# Nanobody design against a four helix bundle protein

The target was a four helix bundle protein from the Patescibacteria group.

Target sequence: MTDKTQFKQEFKLRCFNFSISVLKISEKLRKERINWPLIDQLVRSTTSIGANVVEGGNSSSKKEFINYFQIALKSASETLYWLALLKELNEGQSRQIELLIQECSEIKKLISTIILNTKSNSKL

Starting nanobody, numbered sequentially along the chain: QLQLVESGGGLVQPGGSLRLSCEASGFTVSSYAMYWYRQAPGKQRELVAFISIAGITYYADSVKGRFTISRDNAKNTVYLQMNSLRPEDTAIYYCAKYNYSDSSITAYWGKGTPVTVSS

This is the structural model for those sequences.
């Protein structure tokens, strides 16, 4: 297994654990009813990141792989927006939410790099 | 500029404990996911644990319940507490992070710290 292949498999684990962390903070945030519609959107977009990374890993073509990762990229951008709104509304969890924003930003950058690497490299 | 320096390895009896340290320089450990890998002689490198930016942890099935990854942001250091050690844990242990650019992802490795578990 090459370093790039091993990284992509481990990246799935990172996305999965990020989703778990968002789900856990959502339990705290549900104490305030104003958050409920935003939490529903956040959970959907967050879990979409990992789901599409997994589907991309099962792809049979380069085009199919890129399409799934582009959906994951859009989902990561949407996730950042929902986290930013929840941070503004929830001062008591602002530090925890900021750490999740930083992690999601890193995941987004990695997805973008994987897409660009795949487009420029035929050996994937 | 970037350096990862592992320490704390050694010879230990089965059932024993060790705490590995990974001191980073040139970057802040709290700004990146940090990884512990191991490589036994003649075997492929395997992921042992990671800790994400948000403090989310992962453990390989072979070490879950026995190993704990943590970090001390003030010391810019990542730890691997290894309990109930087994001969199968014998390996060189590496701390790592990933760097990336527009189209490239590369691993940054420490030099490793050897761990030997034998009677």
């Amino acid at each position: 297994m090459t370093d790039k292949t091993q990284f992509k498999q481990e990246f799935k684990l990172r996305c999965f654990n990020f989703s778990i962390s968002v789900l856990k903070i959502s339990e705290k945030l549900r104490k305030e009813r104003i958050n409920w519609p935003l939490i529903d959107q956040l959970v959907r977009s967050t879990t979409s990141i990992g789901a599409n990374v997994v589907e991309g890993g099962n792809s049979s073509s380069k085009k199919e792989f890129i399409n799934y990762f582009q959906i994951a990229l859009k989902s990561a951008s949407e996730t950042l927006y929902w986290l930013a709104l929840l941070k503004e509304l929830n001062e008591g969890q602002s530090r925890q939410i900021e750490l999740l924003i930083q992690e999601c930003s890193e995941i987004k950058k990695l997805i973008s790099t994987i897409i660009l690497n795949t487009k420029s490299n035929s050996k994937l | 500029q970037l350096q990862l320096v592992e320490s704390g390895g050694g010879l230990v009896q089965p059932g024993g404990s060790l705490r590995l340290s990974c001191e980073a320089s040139g970057f802040t450990v709290s700004s990146y996911a940090m990884y512990w890998y191991r490589q036994a002689p003649g075997k492929q490198r395997e992921l042992v644990a990671f800790i994400s930016i948000a403090g989310i942890t992962y453990y390989a099935d072979s070490v879950k319940g026995r190993f704990t990854i943590s970090r001390d942001n003030a010391k810019n250091t990542v730890y691997l507490q290894m309990n109930s050690l087994r001969p199968e844990d014998t390996a060189i242990y590496y701390c790592a992070k990933y760097n990336y650019s527009d189209s490239s992802i590369t691993a940054y490795w420490g030099k490793g710290t050897p761990v030997t578990v034998s009677s």

All structures and binding outcomes described here were computed predictions, not measurements.

## The loops opposite target R14 and E106

The first design swapped Y to V at position 35, in the binder's CDR1, and ranked far worse than the starting sequence. Y35 had only grazed target R14, yet with valine the nanobody could not be placed reliably. So light a contact did not explain the loss, though the large ring may have supported neighbouring binder side chains.

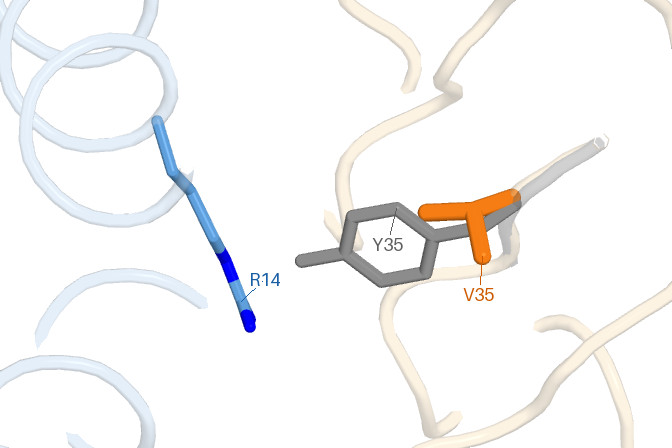
Y to V at position 35, overlaid on the parent pose near target R14, with the old side chain gray, the new one orange and the target blue. Dashes in these pictures mark polar contacts in a single prediction; the text follows the consensus of the predictions, so the two can differ.

Swapping Y to D at position 100, in CDR3, made the modelled interaction far weaker. The tyrosine had hydrogen-bonded to target E106 and rested against E106, K109 and L110, whereas the variant had no dependable binding mode. Aspartate removed that broad ring and probably brought a negative charge close to the acidic E106.

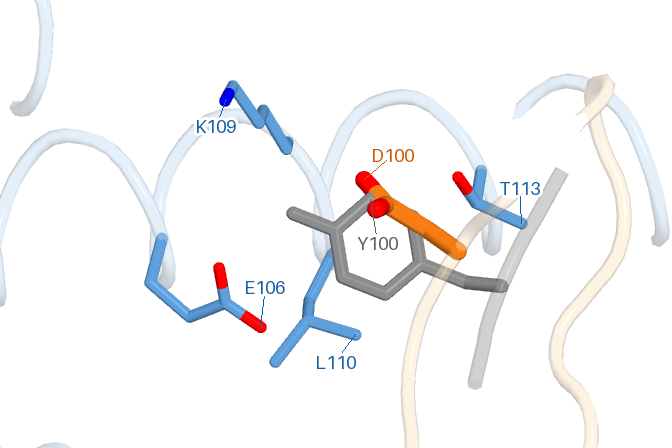
Y to D at position 100, overlaid on the parent pose beside target E106, K109, L110 and T113.

A design with I to P at position 53, in CDR2, was far inferior by the score. The isoleucine had leaned on target E106, and with proline the placement of the binder became uncertain. Proline restricts the backbone and lacks an amide hydrogen, so it may have suited this version of the loop poorly.

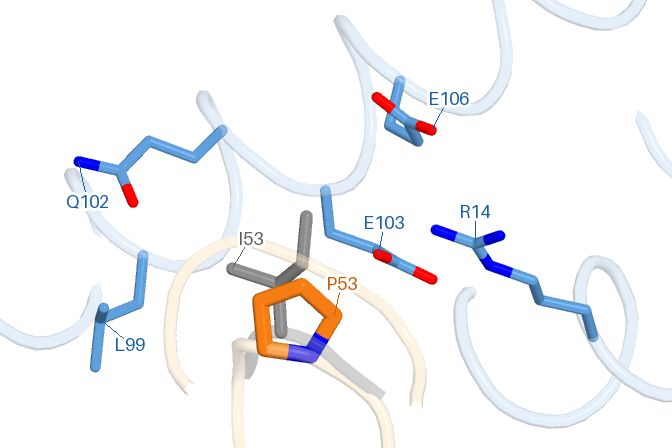
I to P at position 53, overlaid on the parent pose among target L99, Q102, E103 and E106.

## The surface around target R14 and E103

The next design combined S to T at position 52 with G to V at position 55, both in CDR2, and ranked better. S52 had scarcely reached target E103, while threonine, with its extra methyl group, packed against it. Position 55 made no lasting target contact as either residue, although valine could have stiffened the loop. Neither swap could be credited alone, and both entered the parent sequence, the best design so far and the base for further swaps.

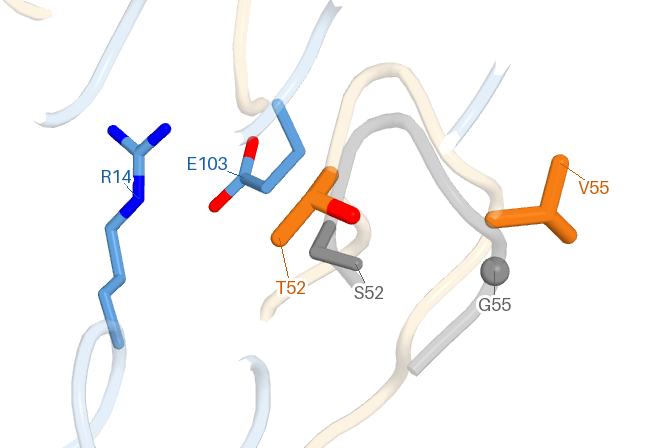
S to T at position 52 and G to V at position 55, with target R14 and E103.

With A to R at position 33, in CDR1, the modelled interaction became much weaker. The alanine had sat just within reach of target R14, and the arginine variant gave no trustworthy complex. A long, positive side chain there plausibly met both crowding and repulsion from the target's own arginine.

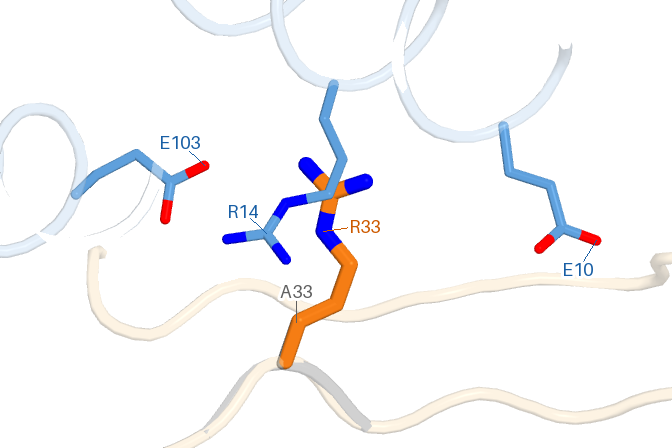
A to R at position 33, overlaid on the parent pose near target E10, R14 and E103.

Pairing F to K at position 50, in CDR2, with I to F at position 105, in CDR3, gave a design that ranked far worse. F50 had covered target L13 and R14, and I105 had nestled against F7, T113 and I114. After the swaps, no reliable arrangement emerged. Lysine may have been repelled by R14, or phenylalanine may have been too bulky for its site, but the effects could not be separated.

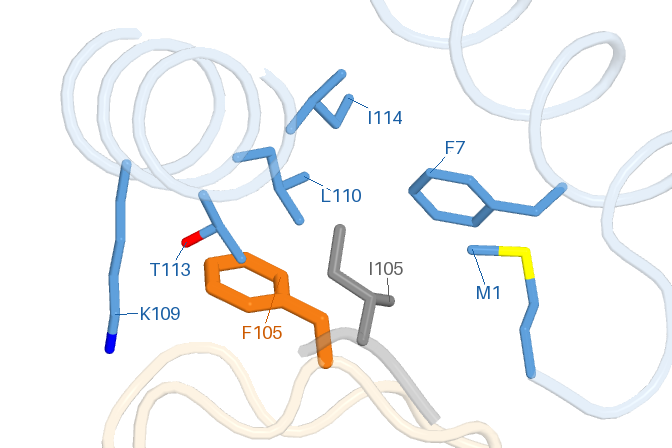
I to F at position 105, overlaid on the parent pose among target F7, L110, T113 and I114.

## CDR3 and the two ends of the target chain

Changing S to K at position 103, in CDR3, left the ranking essentially unchanged. The hydrogen bond to target N117 survived, as it came from the binder's backbone, while the serine's contact with L116 disappeared. The side chain therefore seemed to matter little, and the parent sequence kept serine.

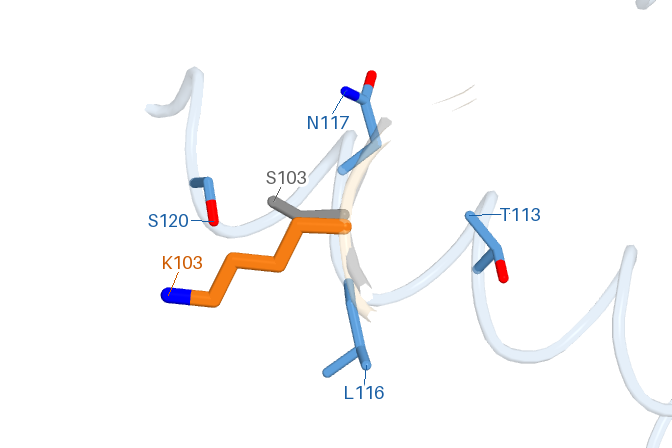
S to K at position 103, with target T113, L116, N117 and S120.

The design carrying Y to R at position 98, also in CDR3, was superior by the score. Tyrosine had lain against target F7 and hydrogen-bonded to E10. Arginine kept the F7 contact and formed salt bridges with D3 and E10, suggesting that a positive charge on a long stem suited this acidic patch. Elsewhere, binder Y35 settled against target E10, and binder Q44 against target M1. R98 joined the parent sequence.

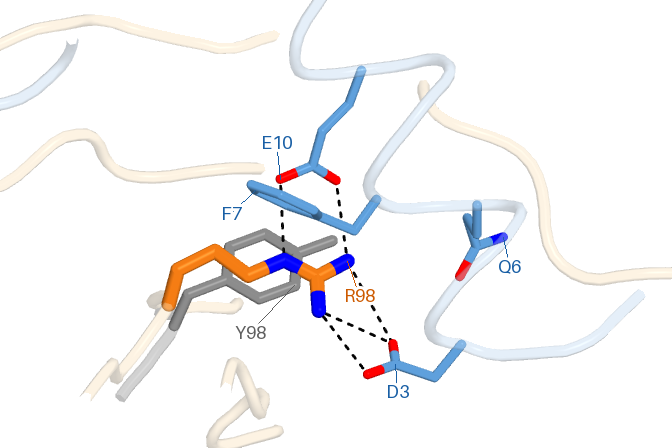
Y to R at position 98, with target D3, Q6, F7 and E10.

## CDR2 across the target helices

Swapping T to A at position 52 made the modelled interaction stronger. Threonine had pressed on target E103, whereas alanine only brushed R14 and E103. Its neighbour I53, however, gained packing against target L99 and E103 and a backbone hydrogen bond to E103. The smaller residue probably let the loop seat more closely. This apparently outweighed the loss of binder Y35's hydrogen bond to R14 and binder Y100's packing against E106. A52 was carried forward.

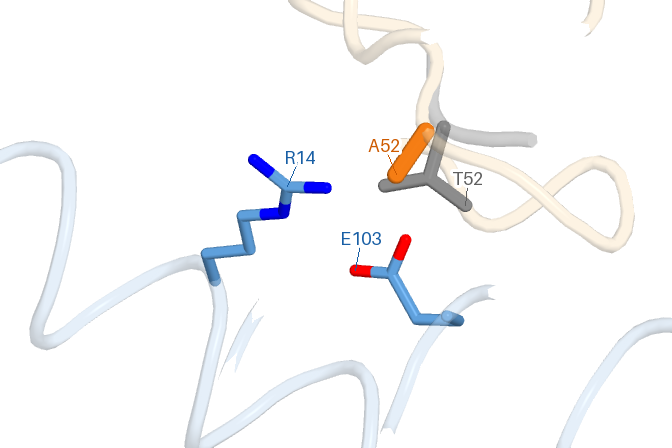
T to A at position 52, with target R14 and E103.

A design with Y to F at position 58 ranked about level with the parent sequence and was not adopted. Both rings lay against target L13, so the tyrosine hydroxyl appeared dispensable.

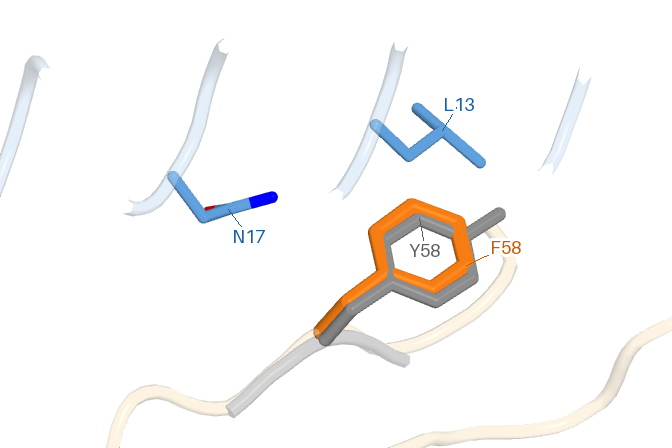
Y to F at position 58, with target L13 and N17.

At the same site, Y to D at position 58 was inferior by the score. Aspartate gave up target L13 to touch and hydrogen-bond to N17, which binder F50 now also contacted. Taken with the phenylalanine result, this suggested that an aromatic ring on the nonpolar leucine was worth more than the new polar contact.

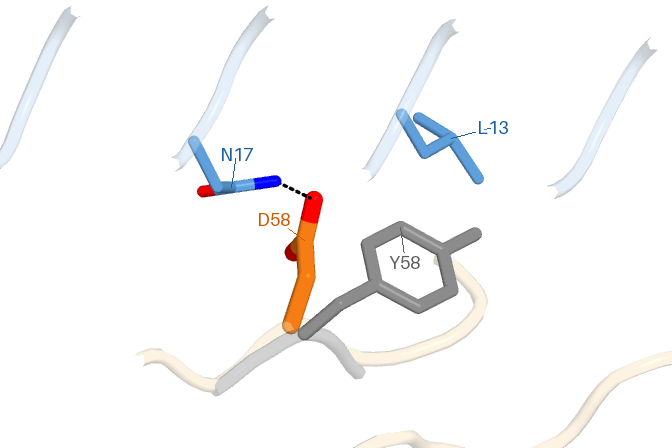
Y to D at position 58, with target L13 and N17.

Together, F to L at position 50 and I to L at position 53 made the modelled interaction far weaker. Unlike the ring that had covered target L13 and R14, L50 found no stable contact. L53 still met target Q102 and E103, but lost L99 and the backbone hydrogen bond to E103. Farther away, the hydrogen bonds from binder Y35 to E10 and binder S101 to T113 vanished, as did binder I105's contact with L110. Both swaps preserved nonpolar character, so shape probably mattered, though neither could be blamed individually.

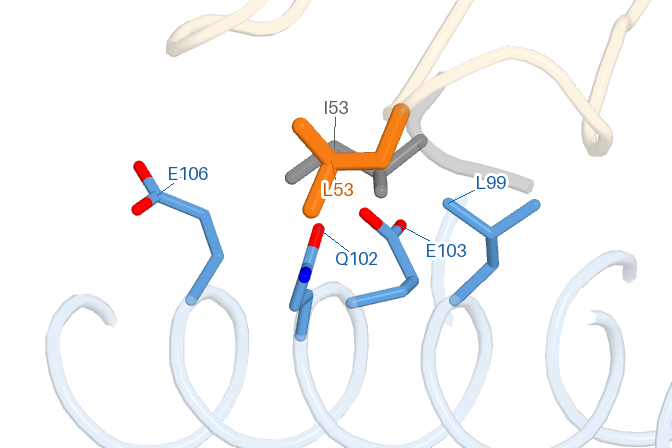
I to L at position 53, with target L99, Q102, E103 and E106.

Another design joined I to P at position 53 with S to D at position 101, in CDR3, and ranked worse. Proline stayed against target Q102 and E103 but gave up L99 and the backbone hydrogen bond to E103. D101 preserved the backbone bond to target T113, while binder Y32 gained contact with E106 and binder Y35 a hydrogen bond to R14. The losses at position 53 were a plausible but unisolated cause. Proline allowed a defined complex this time, perhaps because the surrounding sequence had changed.

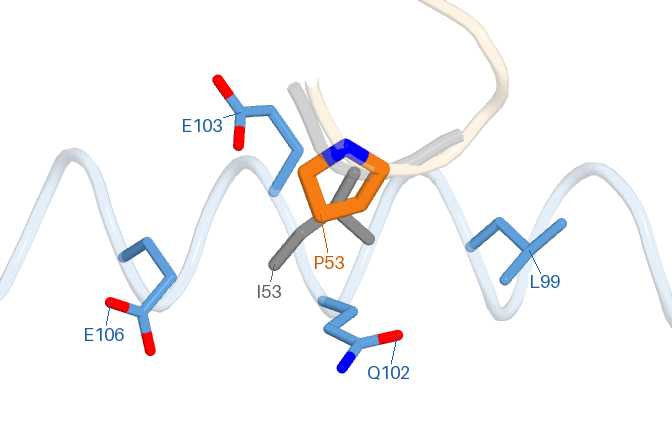
I to P at position 53, with target L99, Q102, E103 and E106.

## CDR3 around target F7

Swapping R to Y at position 98 produced a design far inferior by the score. Tyrosine again touched target F7 and hydrogen-bonded to E10, but the salt bridges with D3 and E10 were gone. Binder Y35 also lost its hold on E10, and binder Q44 its contact with M1, although binder Y37 gained packing against E10. This reversal supported the inference that arginine helped organize the whole acidic patch.

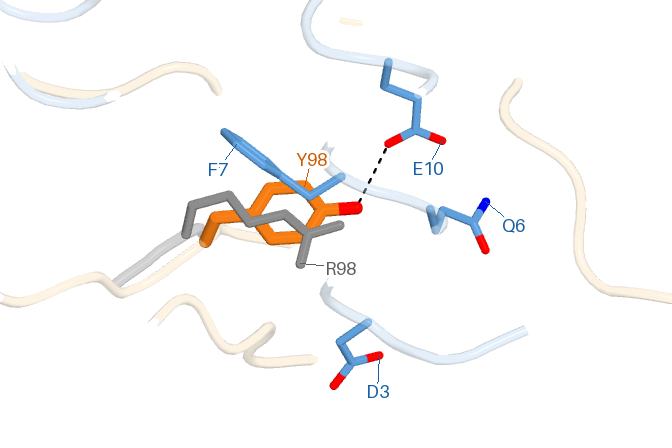
R to Y at position 98, with target D3, Q6, F7 and E10.

The combination of Y to V at position 100 and I to F at position 105 ranked far worse. Y100 had rested on target L110, and I105 on F7, L110 and T113, but the variant could not be positioned with confidence. Valine may have been too short or phenylalanine too large. Since F105 was never tested alone, its share remained unknown.

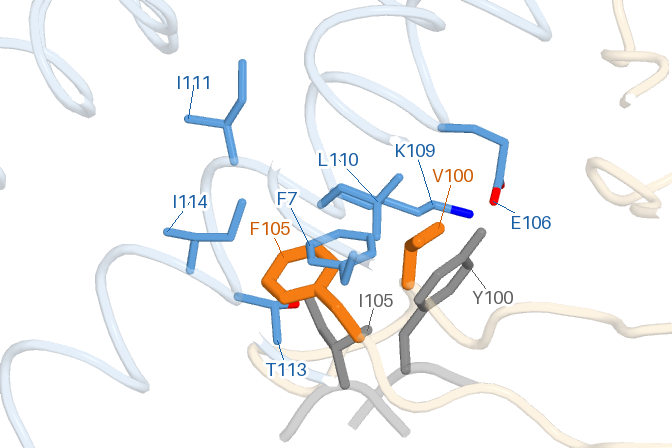
Y to V at position 100 and I to F at position 105, overlaid on the parent pose near target F7, E106, L110 and T113.

## The interface as a whole

The best design was the one made by T to A at position 52. It ranked far better than the start and had a confidently predicted interface. Its net swaps were S to A at position 52, G to V at position 55 and Y to R at position 98.

Final sequence: QLQLVESGGGLVQPGGSLRLSCEASGFTVSSYAMYWYRQAPGKQRELVAFIAIAVITYYADSVKGRFTISRDNAKNTVYLQMNSLRPEDTAIYYCAKRNYSDSSITAYWGKGTPVTVSS

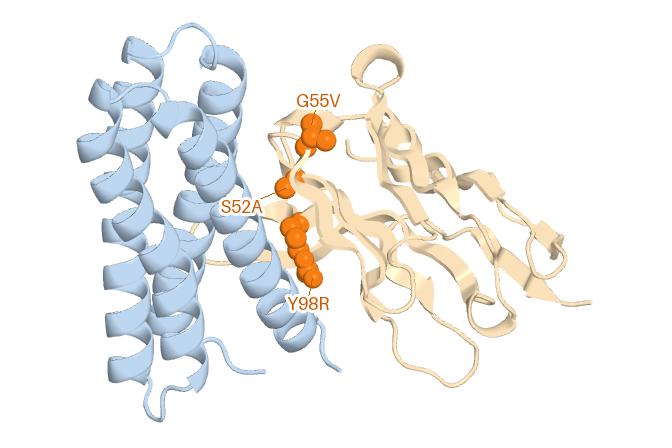
The final complex, with the target pale blue, the binder pale orange and side chains that differ from the start as orange spheres.

The predictions favored a binder that met target D3 and E10 with arginine at position 98, supported by hydrogen bonds from Y35 and Y37 to E10. In CDR2, they favored a small residue at 52 beside an isoleucine at 53 that reached target L99 and E103, with aromatic rings at 50 and 58 over target L13. Binder A54 and I56 added packing but were never varied, and V55 was never tested alone. In CDR3, the preferred design placed Y100 on target L110 and I105 on F7, L110 and T113, while positions 101 and 103 hydrogen-bonded through their backbones.

The predictions disfavored valine at binder position 35, arginine at 33, proline at 53, aspartate at 58 or 100, and a return to tyrosine at 98. They also went against every paired swap that disturbed F50, I53 or I105, even when the replacements stayed nonpolar.